# Side-chain swaps in a nanobody against a HicB family protein

The target was a predicted nuclease of the RNase H fold, HicB family, from unclassified Candidatus Kentron. The sequence used may represent one domain of the protein.

Target sequence: MKLKILFHQAEEGGFWAEIPGLPGCISEGDDFDETLANIREAAEGWIAVATDRALSREKSSEKAQVAEIEL

The site combined β-strands and their adjoining loops with a helical surface, presenting both acidic and hydrophobic side chains. The binder was a 124-residue nanobody (VHH).

Starting binder sequence: QLQLVESGGGLVQAGGSLRLSCTASGRLGYMGWFRQGPGKEREFVASIFSPTGSTYYADSVKGRFTISRDNAKNTLYLQMNSLKSEDTAVYYCAKRPGIIYFPDDPSESVYDVWGKGTRVTVSS

Predicted starting complex, target first:
Amino acid sequence: MKLKILFHQAEEGGFWAEIPGLPGCISEGDDFDETLANIREAAEGWIAVATDRALSREKSSEKAQVAEIEL
Amino acid sequence: QLQLVESGGGLVQAGGSLRLSCTASGRLGYMGWFRQGPGKEREFVASIFSPTGSTYYADSVKGRFTISRDNAKNTLYLQMNSLKSEDTAVYYCAKRPGIIYFPDDPSESVYDVWGKGTRVTVSS
């Protein structure tokens, strides 16, 4: 599965990137490869935190079970 | 390794102003100011994302403090106006890693590079 990102070159040097579909998911780095690696890790963290918050809102009376998939 | 050095702290009367500087040994990024008052835990003051200038402030300083930066000089600033005795603290500048998924996070645990601090004392 592929996510589209916006990749920016900073005016005074360095780079930063953002994921429009994941508000607040941002990376920065000294070069292109570092910034790309950082945005990938930021996306994983963003999804992990958003998922944890959603699971914490589940009703205790439901018989829902947590399962995992790989994409 | 990036190094951060704060300066500009001192003694100031309540209602006065003071400007803090933080000089970095390299490129700025997602930067923040924290402070630790006597007998208190270190607390978030303000943050800025240097490429865009986007900022966030703690409620206790909003409207009185302004965070800014000069990217060409690798320097972070904190302009402090209308100072109160409650603002007495050691002020620290800090940087987050370049992996950000909650940019307004006030937690000190997401910052990994810290200066040694500069002391601000507000007399009544």

Residues were numbered sequentially along each chain, not by an antibody convention. All structures, and every gain, loss or unchanged result, were computed rather than measured. Each design was made from, and compared with, the best one up to that point, called the reference.

## Thr52→Ile and Gly98→Lys

In the starting binder, Thr52 lay against target Trp16, and Gly98 formed a backbone-to-backbone hydrogen bond with target Glu28. When both swaps were made, predicted binding stayed about level, and neither was kept.

Both contacts persisted, and Lys98 added packing against target Glu28 and salt bridges to Asp30 and Glu34. However, binder Arg27 and Lys95 lost their salt bridges to target Glu28, so gains and losses may have cancelled.

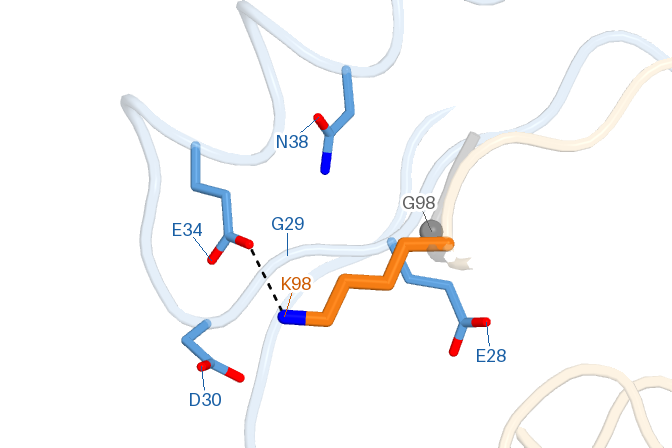
Gly98→Lys, with the old residue gray, the new one orange, and target Glu28, Asp30, Glu34 and their neighbors blue. Only one of the repeated predictions is pictured each time, with dashes for its possible hydrogen bonds; some don't hold up in repeat predictions, and the text doesn't count them.

## Tyr101→Ala

Binder Tyr101 covered Ala42, Gly45, Trp46 and Val49 on the target's helical surface. The likely effect of alanine was that binding became neither stronger nor weaker, and the reference stood.

Ala101 touched only target Trp46, which binder Phe102 now also reached, perhaps compensating for the missing ring.

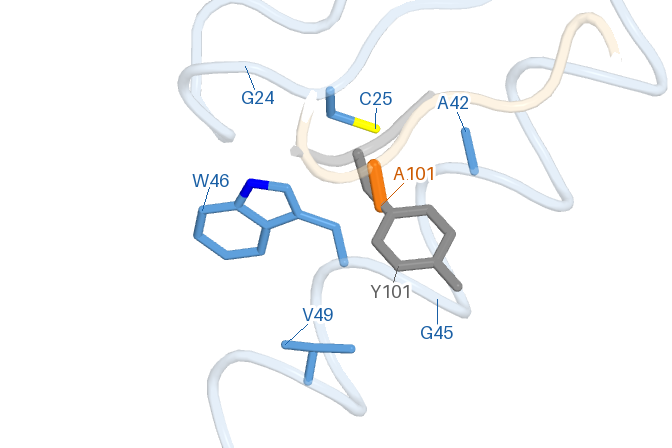
Tyr101→Ala beside target Ala42, Gly45, Trp46 and Val49.

## Pro51→Ala

Binder Pro51 rested on target Trp16. With alanine in place, the design was predicted to match the reference and was not adopted.

Ala51 made the same contact, suggesting that a small nonpolar side chain sufficed.

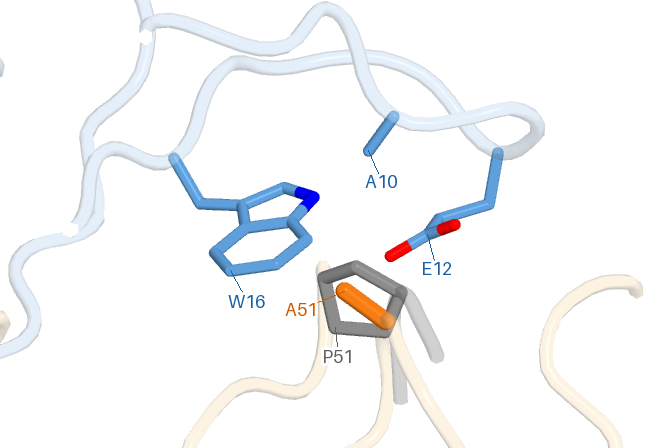
Pro51→Ala near target Ala10, Glu12 and Trp16.

## Gly98→Leu

Binder Gly98 met target Glu28 through its backbone alone. The swap to leucine was informative because it impaired predicted binding, and it was dropped.

The complex could not be modelled reliably, leaving no contacts to interpret. A hydrophobic side chain may have been poorly suited to these acidic surroundings.

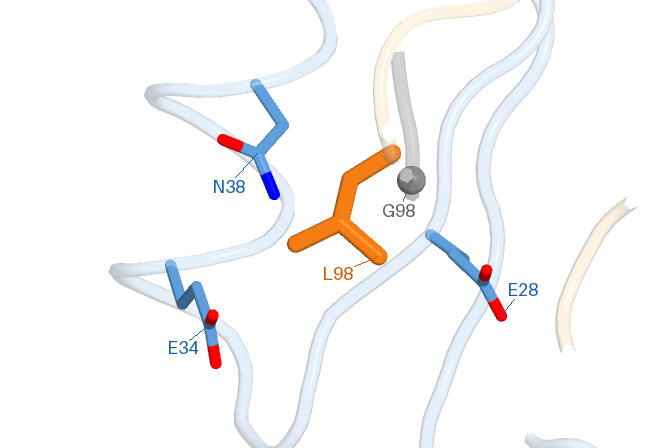
Gly98→Leu near target Glu28, Glu34 and Asn38.

## Gly98→Arg

The same binder glycine, backbone-bonded to target Glu28, was changed to arginine. The computed outcome was an improvement, and this design became the reference.

Arg98 kept the bond, packed against target Glu28 and formed salt bridges with Asp30 and Glu34. Binder Arg27 exchanged its contacts with target Glu28 and Gly29 for Glu12 and Gly13, while binder Lys95 lost its salt bridge. Charge complementarity probably helped, but lysine had reached the same acids without a net gain alongside Ile52. Arginine's broad guanidinium group may have engaged them better.

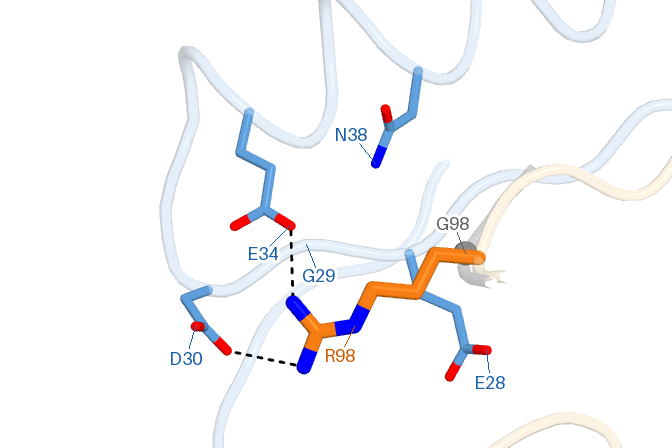
Gly98→Arg beside target Glu28, Asp30 and Glu34.

## Ile100→Lys and Tyr101→Leu

Binder Ile100 packed against target Ile26 and paired with its backbone, while binder Tyr101 covered the helical patch around target Trp46. When both were swapped, predicted binding fell sharply, and the pair was rejected.

No dependable binding arrangement emerged. Since alanine had earlier been tolerated at position 101, a charge beside target Ile26 was the more plausible cause, although neither swap was tested alone.

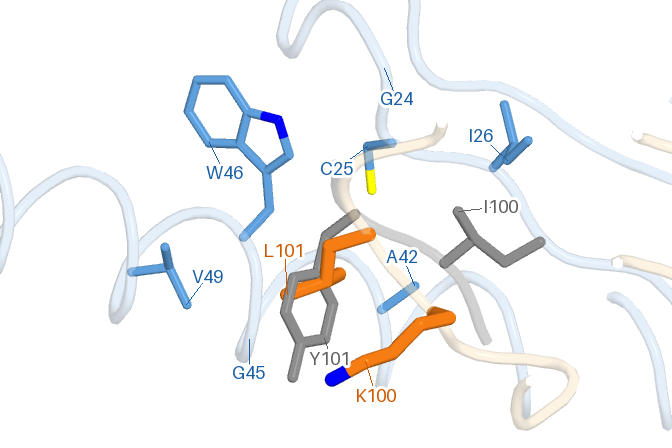
Ile100→Lys and Tyr101→Leu near target Ile26, Ala42, Trp46 and Val49.

## Ile99→Asn

Binder Ile99 sat against target Asn38, Glu41 and Ala42. The expected effect of asparagine was weaker binding, so isoleucine stayed.

Asn99 still touched target Asn38 and Ala42, and it hydrogen-bonded to Ser27 and Glu41. These bonds may not have repaid the cost of removing an amide from water.

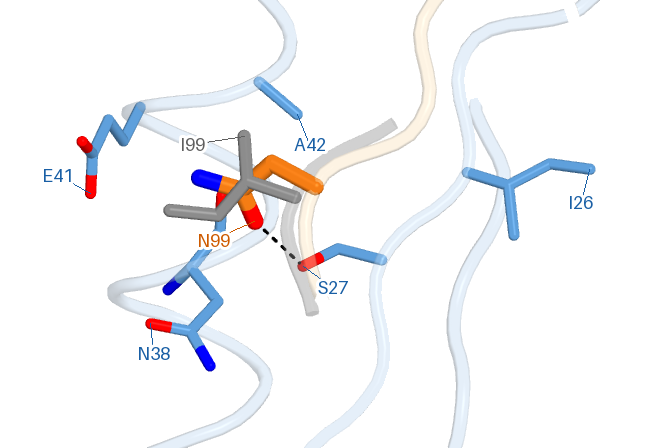
Ile99→Asn among target Ser27, Asn38, Glu41 and Ala42.

## Pro103→Ile

Binder Pro103 touched Gly24 in a target loop. With isoleucine in place, the modelled binder appeared to equal the reference, which was retained.

Ile103 added a backbone hydrogen bond with target Gly24 and packing against Ile26. The loss of proline's rigidity may have offset these extra contacts.

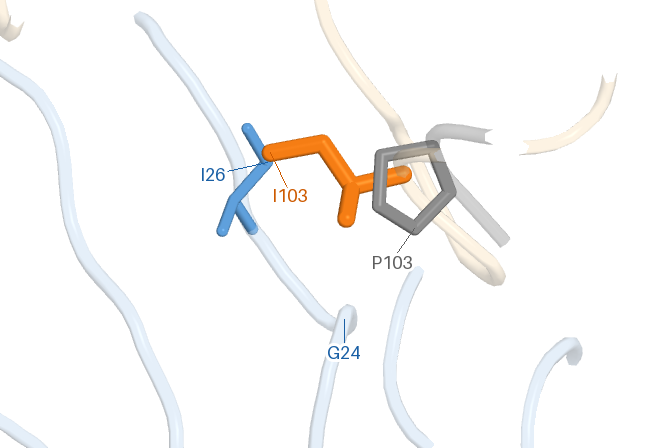
Pro103→Ile beside target Gly24 and Ile26.

## Tyr30→Phe and Ile99→Val

Binder Tyr30 only grazed target Glu28, whereas binder Ile99 lay against target Asn38, Glu41 and Ala42. The paired swaps were informative because they improved predicted binding, and both entered the reference.

Phe30 and Val99 had the same partners as their predecessors, so the contacts did not explain the gain. This comparison alone could not assign it to either swap.

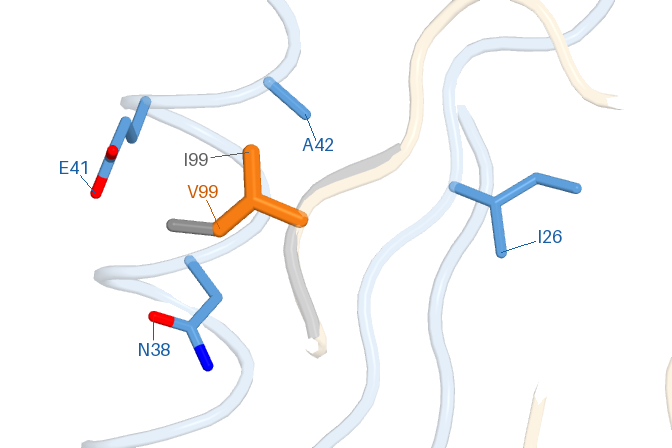
Ile99→Val among target Ile26, Asn38, Glu41 and Ala42.

## Arg98→Gly

Binder Arg98, which lay along target Glu28 and paired with Asp30 and Glu34, was returned to glycine. The computed outcome was a decline, and arginine was kept.

Only the backbone bond to target Glu28 survived at this position. Binder Arg27 regained its bonds to target Glu28 and Gly29, but these apparently could not replace the Arg98 salt bridges.

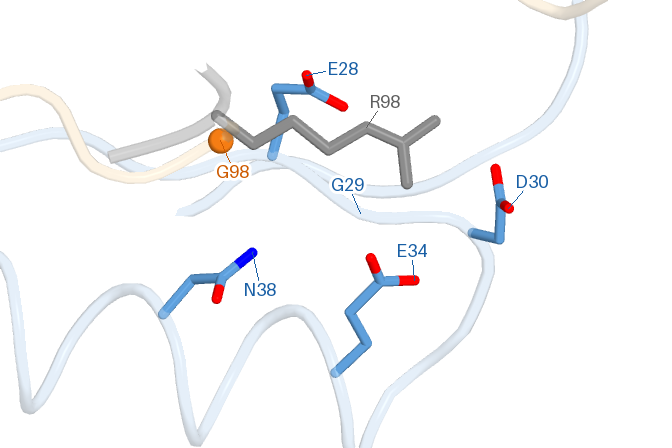
Arg98→Gly beside target Glu28, Asp30 and Glu34.

## Gly29→Ser

Binder Gly29 made only marginal contact with target Glu28. When it became serine, predicted binding dropped steeply, and the swap was discarded.

Ser29 hydrogen-bonded to target Glu12 and Glu28. The latter also gained a salt bridge from binder Arg27 but lost its contact with binder Phe49. The binder loop may have needed glycine's small size or backbone freedom more than additional polar bonds.

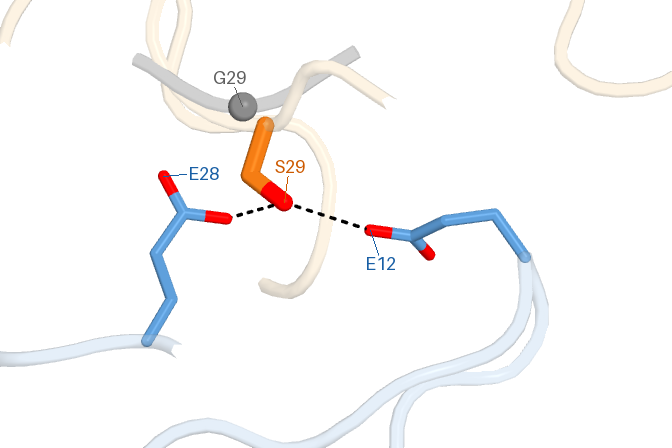
Binder Gly29→Ser near target Glu12 and Glu28.

## Arg27→Ser

Binder Arg27 lay against target Gly13, hydrogen-bonded to its backbone and formed a salt bridge with target Asp30. Serine was predicted to weaken binding and was not carried forward.

Ser27 made no lasting contact with the target, probably because it lacked both the reach and the charge. New packing of binder Arg98 against target Gly29 did not appear to compensate.

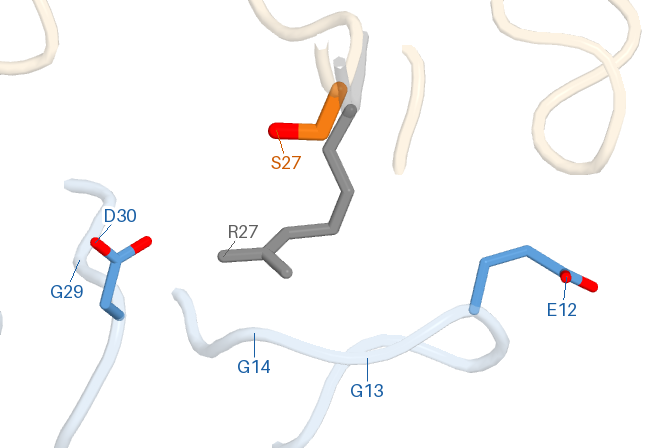
Binder Arg27→Ser near target Glu12, Gly13, Gly14 and Asp30.

## Arg98→Lys and Val99→Ile

Binder Arg98 engaged target Glu28, Asp30 and Glu34, and binder Val99 touched target Asn38, Glu41 and Ala42. With both swaps in place, the design was predicted to underperform the reference and was set aside.

The contact partners were unchanged and offered no explanation. The result was consistent with a preference for arginine at 98, valine at 99 or both, but did not separate them.

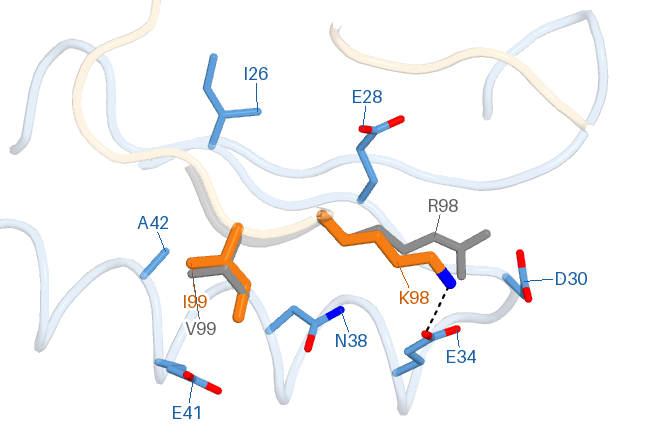
Arg98→Lys and Val99→Ile near target Glu28, Asp30, Glu34, Asn38, Glu41 and Ala42.

## Val99→His

Binder Val99 occupied the patch formed by target Asn38, Glu41 and Ala42. Histidine merited attention because it reduced predicted binding, leaving valine in the reference.

His99 reached the same three residues, while target Glu28 regained a salt bridge with binder Lys95 and lost contact with binder Phe49. As with asparagine, a more polar side chain seemed to suit this position less well than an aliphatic one.

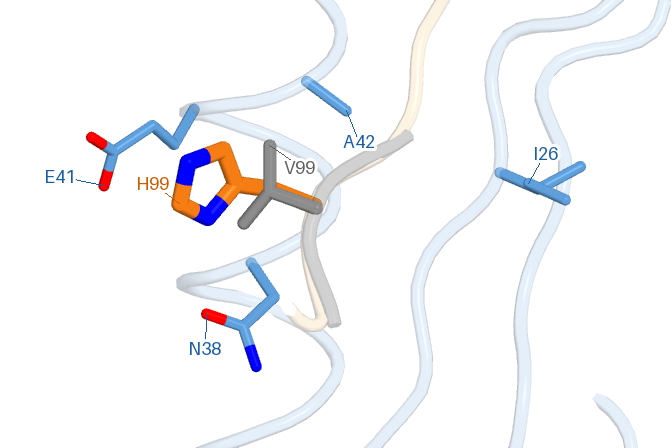
Val99→His among target Ile26, Asn38, Glu41 and Ala42.

## Phe102→Val

Binder Phe102, which leaned on Val49 and Arg53 of the target's helical surface, was changed to valine. The computed outcome was an improvement, making this design the reference.

Val102 touched only target Val49, so added contacts could not account for the gain. A compact, branched side chain may have fitted there with less strain than the ring.

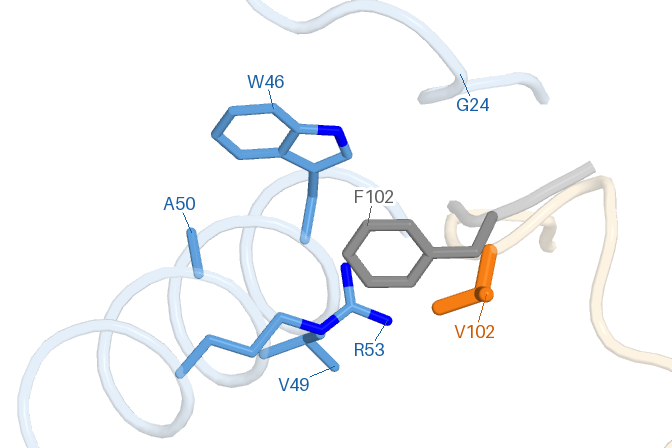
Phe102→Val beside target Trp46, Val49 and Arg53.

## Phe30→Trp and Val102→Thr

Binder Phe30 scarcely reached target Glu28, and binder Val102 rested on target Val49. When both were replaced, predicted binding went down, and neither swap was retained.

Trp30 gained contact with target Ile26, and Thr102 stayed against target Val49. The bulkier ring, the hydroxyl beside a nonpolar partner, or both could have been responsible.

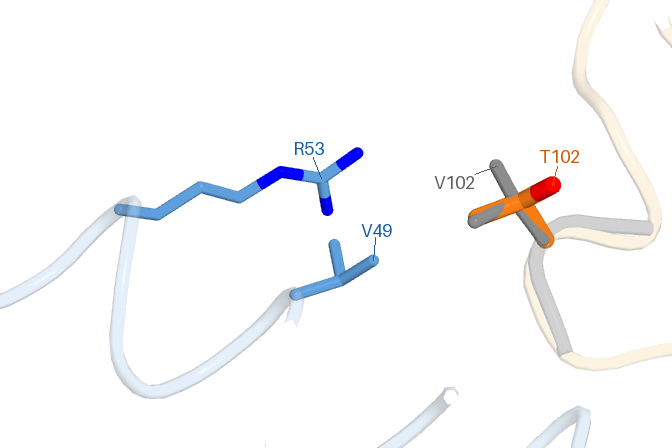
Val102→Thr beside target Val49 and Arg53.

## Phe30→Tyr

Binder Phe30, at the fringe of target Glu28, was returned to tyrosine. The expected effect was weaker binding, so phenylalanine stayed.

Tyr30 remained just as peripheral, but binder Arg27 lost its hydrogen bond to the backbone of target Gly13, hinting at an indirect effect on the binder loop. This single swap suggested that Phe30 had contributed to the earlier paired gain.

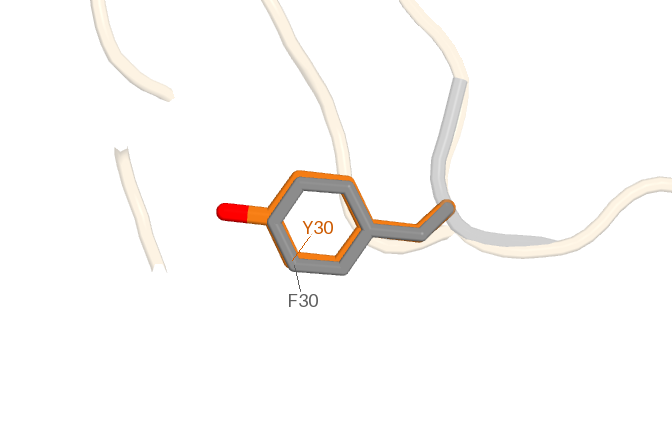
Phe30→Tyr, with no target residue near enough to be drawn.

## Val102→Gly

Binder Val102 had target Val49 as its only partner. With glycine in place, the design was predicted to fall far below the reference and was rejected.

The binder could not be placed on the target with confidence. Glycine probably removed a useful hydrophobic contact and loosened the loop, so smaller was not always better here.

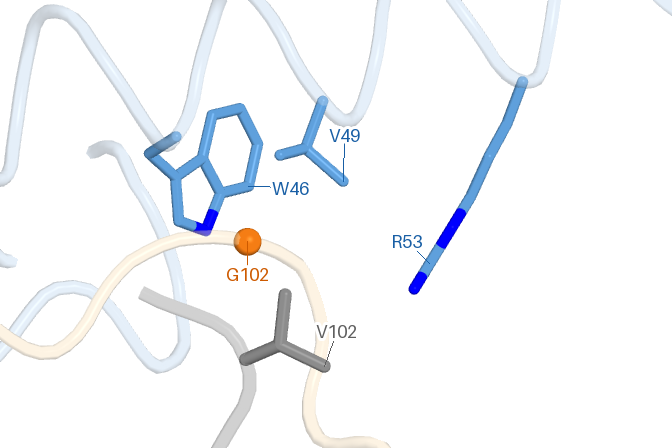
Val102→Gly near target Trp46, Val49 and Arg53.

## Phe49→Tyr

Binder Phe49 lay across Trp16, Ile26 and Glu28 on the target's strands. The swap to tyrosine was notable because it severely impaired predicted binding, and it was not kept.

Tyr49 preserved those contacts and added a hydrogen bond to target Glu28, so no lost contact explained the decline. Burying the hydroxyl may have cost more, through crowding or loss of hydration, than the bond returned.

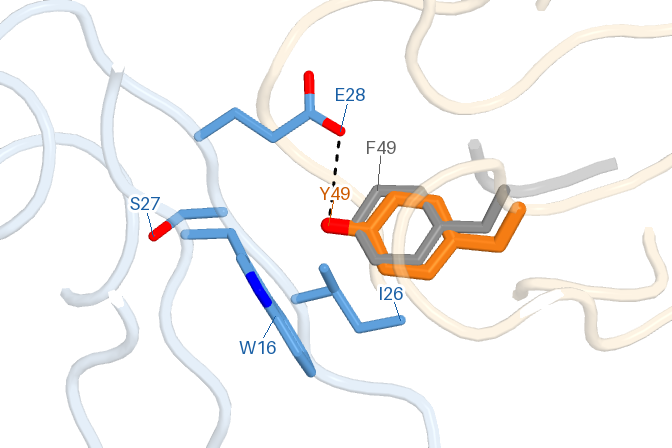
Binder Phe49→Tyr against target Trp16, Ile26, Ser27 and Glu28.

## Tyr30→Phe, Gly98→Arg, Ile99→Val and Phe102→Val together

The best design overall carried these four swaps. It was predicted to bind far better than the starting nanobody, and its interface was modelled with confidence.

Final binder sequence: QLQLVESGGGLVQAGGSLRLSCTASGRLGFMGWFRQGPGKEREFVASIFSPTGSTYYADSVKGRFTISRDNAKNTLYLQMNSLKSEDTAVYYCAKRPRVIYVPDDPSESVYDVWGKGTRVTVSS

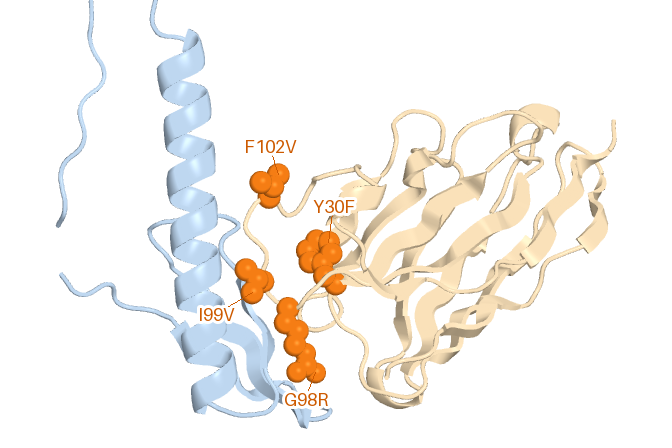
The final complex, with the target pale blue, the binder pale orange and the side chains that differ from the start shown as orange spheres.

## What the predictions favored

At the target's acidic patch, the predictions favored long, positively charged side chains. Binder Arg98 paired with target Asp30 and Glu34, while binder Arg27 spanned target Asp30 and the region around Gly13. Backbone bonds from binder positions 98 and 100 to target Glu28 and Ile26 held the loop along a strand.

Elsewhere, they favored nonpolar side chains of suitable size: binder Phe49 and Ile100 against the strands, an aliphatic residue such as valine at 99, and valine at 102 against the helical surface. Binder Gly29 and Phe30 were preferred despite little direct contact. Binder positions 51, 52, 101 and 103 each tolerated a swap, although Ala101 was tested only with Phe102 present.

The predictions argued against leucine or glycine at binder position 98, serine at 27 or 29, tyrosine at 30 or 49, polar residues at 99, glycine at 102, and Lys100 combined with Leu101. New side-chain hydrogen bonds were a poor guide, since those introduced at 29, 49 and 99 all accompanied weaker predicted binding.